# Side-chain swaps in a nanobody designed against a HicB family protein

The starting design is a 112-residue nanobody modelled against a largely helical site on a HicB family protein from Xanthomonadaceae, possibly a single domain of it.

Target sequence: MNVRPIAKPPGLAIGSLSVGVAEQDGHFYAEVPPLGRLSGSSLEGLAAAVSDALQAFQERGRALEANELERALEVAHKHRRESLARLAQHATLETAREHRVAALRYAVLVLLFMPLLKQSAPAWRLGR

Starting nanobody: EVQLVESGGGLVQAGGSLRLSCVASGIDITGNALAWYRQPPGNERDWVATIFLGVTKYADSVKGRFTVSRDNAKNTLYLQMNSLEPEDTATYYCWDILDDIWGQGTLVTVSS

The predicted pose of the binder on its target:
Amino acid sequence: MNVRPIAKPPGLAIGSLSVGVAEQDGHFYAEVPPLGRLSGSSLEGLAAAVSDALQAFQERGRALEANELERALEVAHKHRRESLARLAQHATLETAREHRVAALRYAVLVLLFMPLLKQSAPAWRLGR
Amino acid sequence: EVQLVESGGGLVQAGGSLRLSCVASGIDITGNALAWYRQPPGNERDWVATIFLGVTKYADSVKGRFTVSRDNAKNTLYLQMNSLEPEDTATYYCWDILDDIWGQGTLVTVSS
Repeated sequence: MNVRPIAKPPGLAIGSLSVGVAEQDGHFYAEVPPLGRLSGSSLEGLAAAVSDALQAFQERGRALEANELERALEVAHKHRRESLARLAQHATLETAREHRVAALRYAVLVLLFMPLLKQSAPAWRLGR
Repeated sequence: EVQLVESGGGLVQAGGSLRLSCVASGIDITGNALAWYRQPPGNERDWVATIFLGVTKYADSVKGRFTVSRDNAKNTLYLQMNSLEPEDTATYYCWDILDDIWGQGTLVTVSS
């Protein structure tokens, strides 16, 4: 009776890039305009959907903005680390949920960033 | 102590095969984004392959010849390298992208 459509996930926005994620009833969701809404019944399913959507987008001669992706990845990485620290300090349902969302958003951003790895590793990640 | 340790490098003739391993200790790499990079002598570190959540991607120069895989029970990342060419000569590094940890590298030398 109270089954509702999945709401637009809250997101990280950097310039034209927006990445929202959610986990609901064992399903995983990502909202990544202009790629759209993506989902999977497992993390691997969502990852395949994101990878396939990005590949199709690039085959049409389009690309997400590289500088926005790098900045978003840095922000998501920091948020993932901070949420993990909060969970380690105060293990509650709320801190656990916060970390799961941060980790999922970071995972989606890594998947979006993977094509840029075809060139070089980001300078901030080499030899650190 | 957290570290990644590559192994399996060595001297091999062109056309040969090698399997590289990257064993993680002090950290569980299950489900992590993992990559192989290589640094040819006198050159910058170049991307080879990435594996994350069942998604694999390869550099065009190695596609069809190299296969990245993982064994979560052994906490290990692999790179199977077939049909090796002299241009594949490099130090090969593994990288745990999510934890931002690099291994120390393993040298592969392909002779003509």

Numbering runs sequentially along each chain, without an antibody scheme. The nanobody's CDR2 lies against the target's L43, A47, S51, A107, V110, L111 and M114. Its CDR3 reaches the target's Y106 and P122 and forms salt bridges with R125 and R128. The framework residues Y37, W47 and W102 together cover target residues L117, K118, A121, R125 and L126.

All structures and binding changes here are computed, not measured. Each round makes swaps in the current lead, the best nanobody so far, and is compared with it.

## 1. T50D and F52L

Together, T50D and F52L in CDR2 are predicted to impair binding severely. In the starting design, T50 rests on the target's M114 and F52 covers A107, V110 and L111. The variant has no reliable pose and is set aside. Burying a charge beside methionine could be costly, but this round cannot separate the swaps.

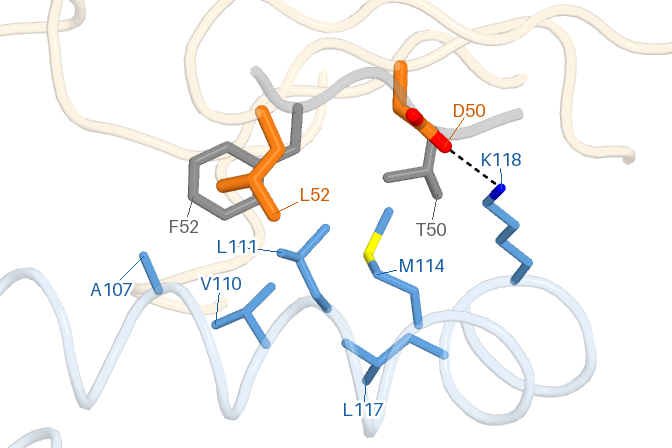
T50D and F52L near the target's V110, L111 and M114, with old side chains gray, new ones orange and target residues blue. Here and below, any dashes link polar atoms that lie close in one sampled model; the description keeps to bonds found in a majority of the models.

## 2. G31F

The CDR1 swap G31F is predicted to be harmless. Glycine has no steady contact, whereas phenylalanine reaches the target's L43, and the nanobody's I97 settles against L117. These added hydrophobic contacts bring no evident benefit, so G31 stays.

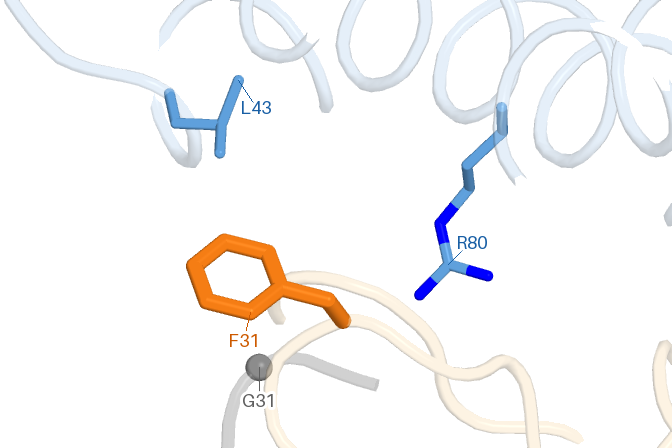
G31F beside the target's L43 and R80.

## 3. L98I

L98I, in CDR3, is predicted to leave binding essentially unchanged. Both isomers lie against the target's Y106, suggesting that this contact tolerates either branching pattern. The current lead keeps leucine.

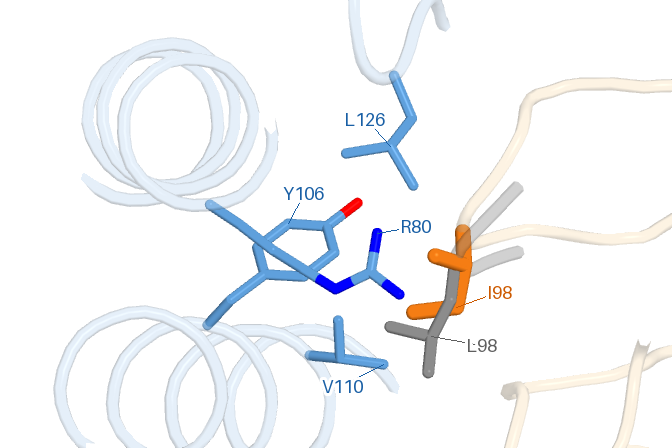
L98I with the target's R80, Y106 and V110.

## 4. F52L and W95D

Pairing F52L with W95D in CDR3 is predicted to be neutral. L52 retains the ring's contacts with the target's A107, V110 and L111, while D95 only grazes R125, where tryptophan lay against both P122 and R125. The pose shifts: the nanobody's A33, Y37 and L98 meet the target's V110, R125 and H77 respectively, and D100 loses its salt bridge to R125.

Neither swap is kept. Since leucine is tolerated here, T50D becomes the likelier cause of the loss in round 1.

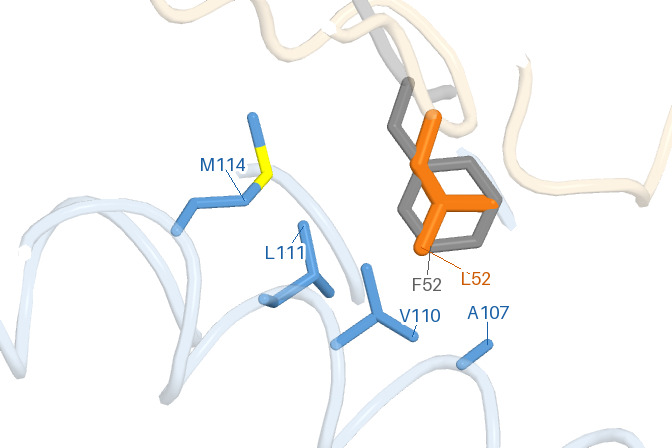
F52L against the target's A107, V110, L111 and M114.

## 5. V55A

V55A in CDR2 is predicted to diminish binding sharply. Valine sits among the target's A47, S51 and L111, and with alanine no dependable pose emerges. Removing two methyl groups probably leaves this space underfilled. V55 is retained.

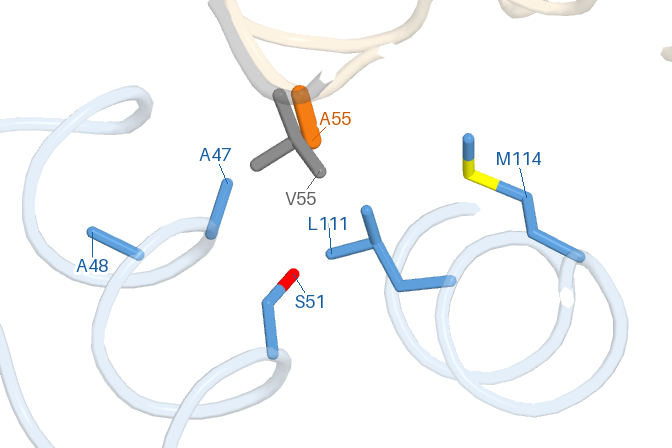
V55A among the target's A47, S51 and L111.

## 6. T50R and K57R

The CDR2 pair T50R and K57R is predicted to be very harmful. Both original side chains touch the target's M114, and the variant cannot be placed with confidence, so it is dropped. Lysine to arginine is conservative, which makes a bulky charge at position 50 the more plausible culprit, though neither swap is tested alone.

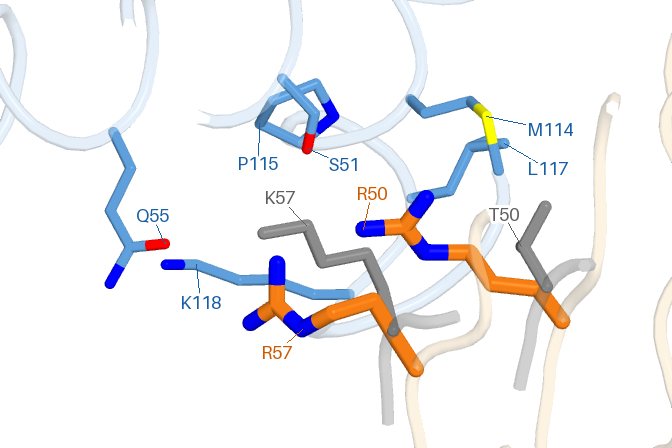
T50R and K57R around the target's M114, L117 and K118.

## 7. L53Q and L98I

Combining L53Q in CDR2 with L98I is predicted to impair binding. The leucines contact the target's L43 and A47, and Y106, respectively; the variant's pose is uncertain. Because L98I alone is predicted to be harmless, suspicion falls on the polar glutamine facing a nonpolar surface. Both leucines remain.

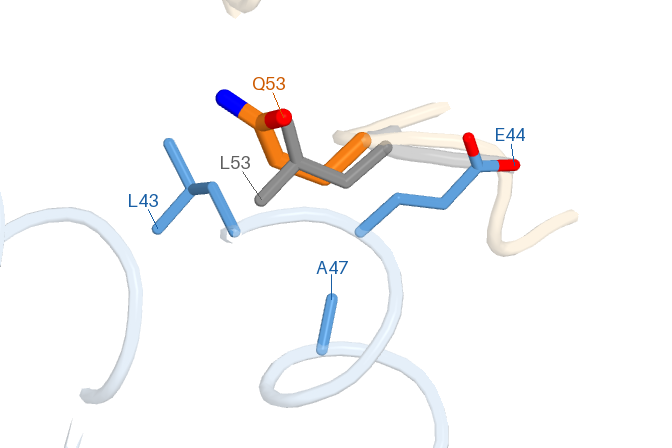
L53Q near the target's L43, E44 and A47.

## 8. V55M

With V55M, binding is predicted to diminish. Methionine merely brushes the target's A47 and S51 and loses valine's contact with L111. Taken with the alanine result, this suggests that the site needs a compact, branched shape for which length is no substitute. Valine stays.

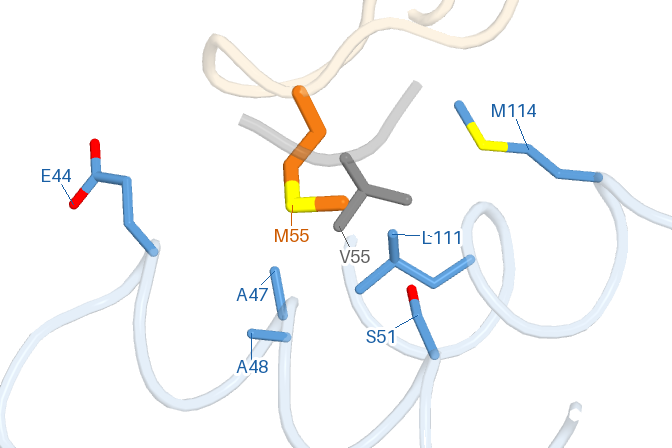
V55M beside the target's A47, S51 and L111.

## 9. T50V and F52Y

T50V with F52Y is predicted to make little difference. V50 keeps the target's M114 and adds L117, while Y52 keeps A107, V110 and L111 and adds M114. Both resemble the side chains they replace, which may explain the tolerance. The current lead is unchanged.

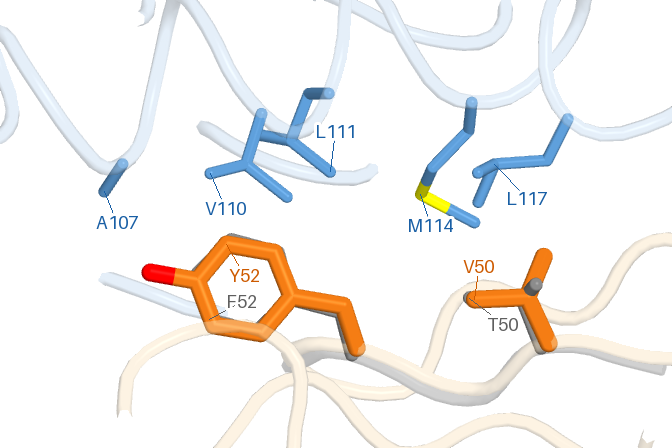
T50V and F52Y over the target's V110, L111, M114 and L117.

## 10. I97Y

The CDR3 swap I97Y is predicted to improve binding. Isoleucine only skims the target's Y106, V110, L117 and R125, whereas tyrosine nestles against L73, F113 and L117. Closer contact with this hydrophobic patch may outweigh the accompanying loss of the salt bridge from the nanobody's D100 to R125. This variant becomes the current lead.

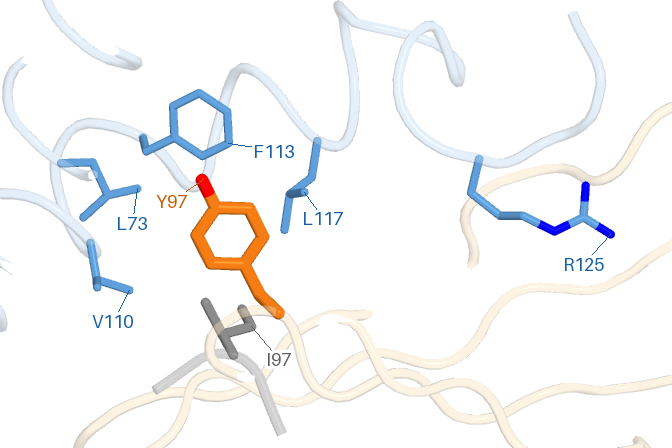
I97Y facing the target's L73, F113 and L117.

## 11. Y97T

Y97T is predicted to have no appreciable effect. Threonine keeps the target's L117 but gives up L73 and F113, while the nanobody's W95 gains contact with P122. The ring is therefore dispensable here. Firm contact with L117, shared by tyrosine and threonine, may matter more, though the contacts do not settle this. Y97 is kept.

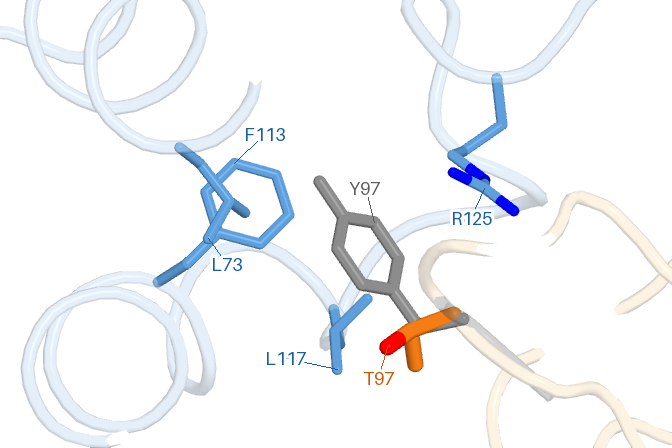
Y97T with the target's L73, F113 and L117.

## 12. K57Q and Y97F

K57Q and Y97F together are predicted to boost binding. Q57 stays on the target's M114 but lacks the hydrogen bond that lysine makes to S51 in the current lead. F97 holds L73, F113 and L117 and adds V110 and W124. Shedding the hydroxyl may let the ring sit better in nonpolar surroundings, but the gain cannot be assigned to either swap. Both are carried forward.

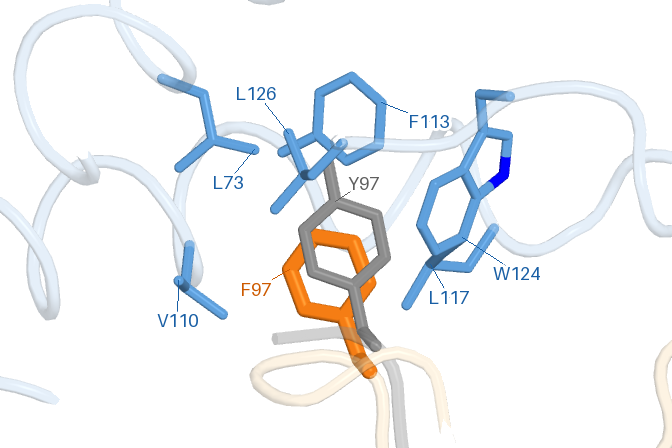
Y97F among the target's L73, V110, F113, L117 and W124.

## 13. L53W

L53W is predicted to impair binding greatly. Tryptophan keeps the target's L43 and A47 and adds A107. In CDR3, L98 gains the target's L73 and D99 forms a salt bridge with R81, while D100 loses contact with R128. These contacts do not readily explain so large a loss, though the bulky ring may disturb how the nanobody sits. Leucine is retained.

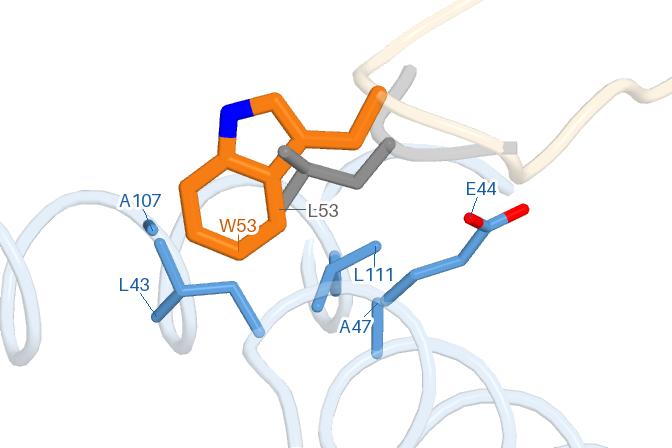
L53W against the target's L43, A47 and A107.

## 14. Q57D and W95M

Making Q57D and W95M together is predicted to be harmful. D57 trades the target's M114 for a salt bridge with K118, and M95 scarcely reaches R125, where tryptophan rested on W124. The nanobody's F52 also loses M114. F97 leaves the target's L73 and V110, gaining R125 and a backbone hydrogen bond to Y106.

The new polar contacts apparently fail to repay the lost hydrophobic packing. Neither swap can be blamed alone, and neither is adopted.

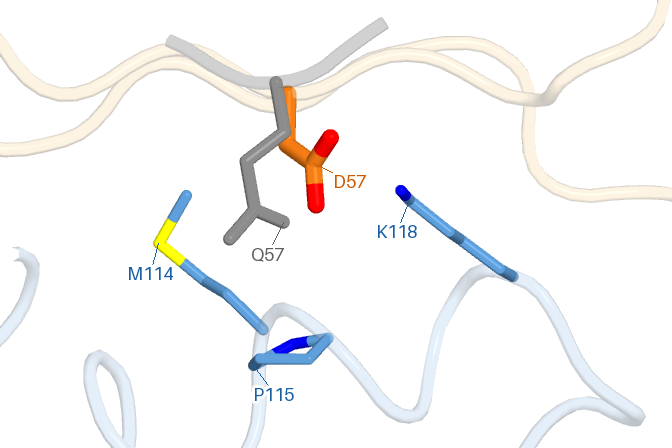
Q57D near the target's M114, P115 and K118.

## 15. F52I

A steep drop in binding is predicted for F52I. Isoleucine keeps the target's V110 and L111 but loses A107 and M114. Nearby, the nanobody's L53 leaves A47, V55 leaves S51 and D100 leaves R128. CDR1 gains hydrogen bonds, from N32 to the target's R80 and from the A33 backbone to Y106, and A33 meets V110.

Leucine and tyrosine, both tolerated in earlier pairs, reach A107. Isoleucine's branching near the backbone may prevent that and unsettle CDR2. F52 stays.

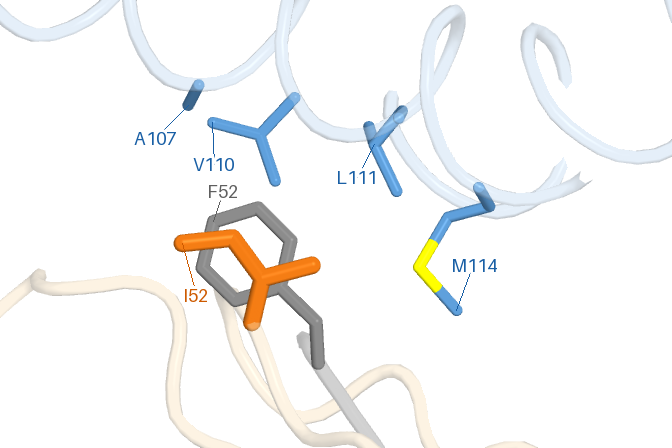
F52I with the target's A107, V110, L111 and M114.

## 16. A33P

A33P in CDR1 is predicted to be helpful. Alanine makes only glancing contact with the target's V110, whereas proline presses against it, and the nanobody's W95 gains contact with R125. The ring probably fills a small gap and may also stiffen the loop. The swap joins the current lead.

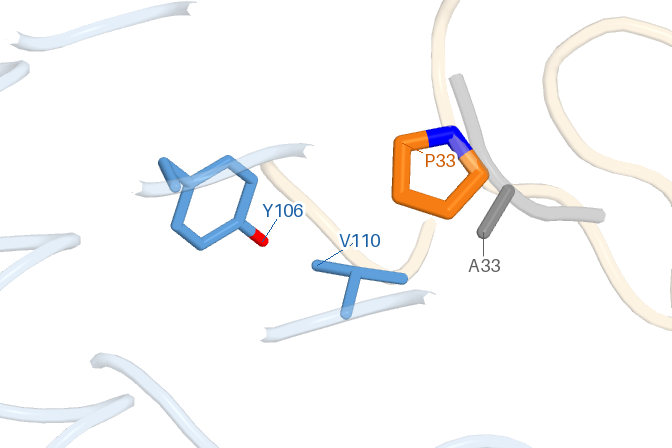
A33P beside the target's Y106 and V110.

## The resulting design and what the target favors

The best design carries A33P, K57Q and I97F. It has a confidently modelled interface and is predicted to bind far better than the start.

Final nanobody: EVQLVESGGGLVQAGGSLRLSCVASGIDITGNPLAWYRQPPGNERDWVATIFLGVTQYADSVKGRFTVSRDNAKNTLYLQMNSLEPEDTATYYCWDFLDDIWGQGTLVTVSS

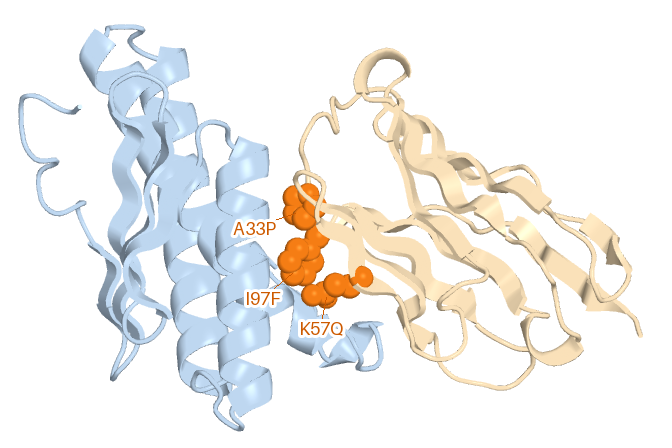
The final complex, with the target pale blue, the nanobody pale orange and the A33P, K57Q and I97F side chains as orange spheres.

The predictions favor close-fitting hydrophobic side chains along the target's helices. In CDR2, they favor valine at 55 against A47, S51 and L111, leucine at 53 against A47, and phenylalanine at 52 across A107, V110, L111 and M114, with tyrosine or leucine tolerated there in paired swaps. Beside the target's M114, position 50 suits a small uncharged residue, and 57 accommodates glutamine.

Proline is favored at nanobody position 33, over the target's V110. Position 97 appears to need firm contact with the target's L117, and the best design uses phenylalanine, which also reaches L73, V110 and F113. Leucine or isoleucine at 98 suits the target's Y106. The framework contacts and D100's salt bridge with the target's R128 persist, but are never tested directly.

The predictions argue against shrinking or lengthening V55, isoleucine at 52 and tryptophan at 53. Less certainly, because the evidence comes from pairs, they disfavor charge at 50 and a polar residue at 53. Extra contacts and salt bridges do not by themselves improve predicted binding, and they appear a poor trade when the hydrophobic fit is disturbed.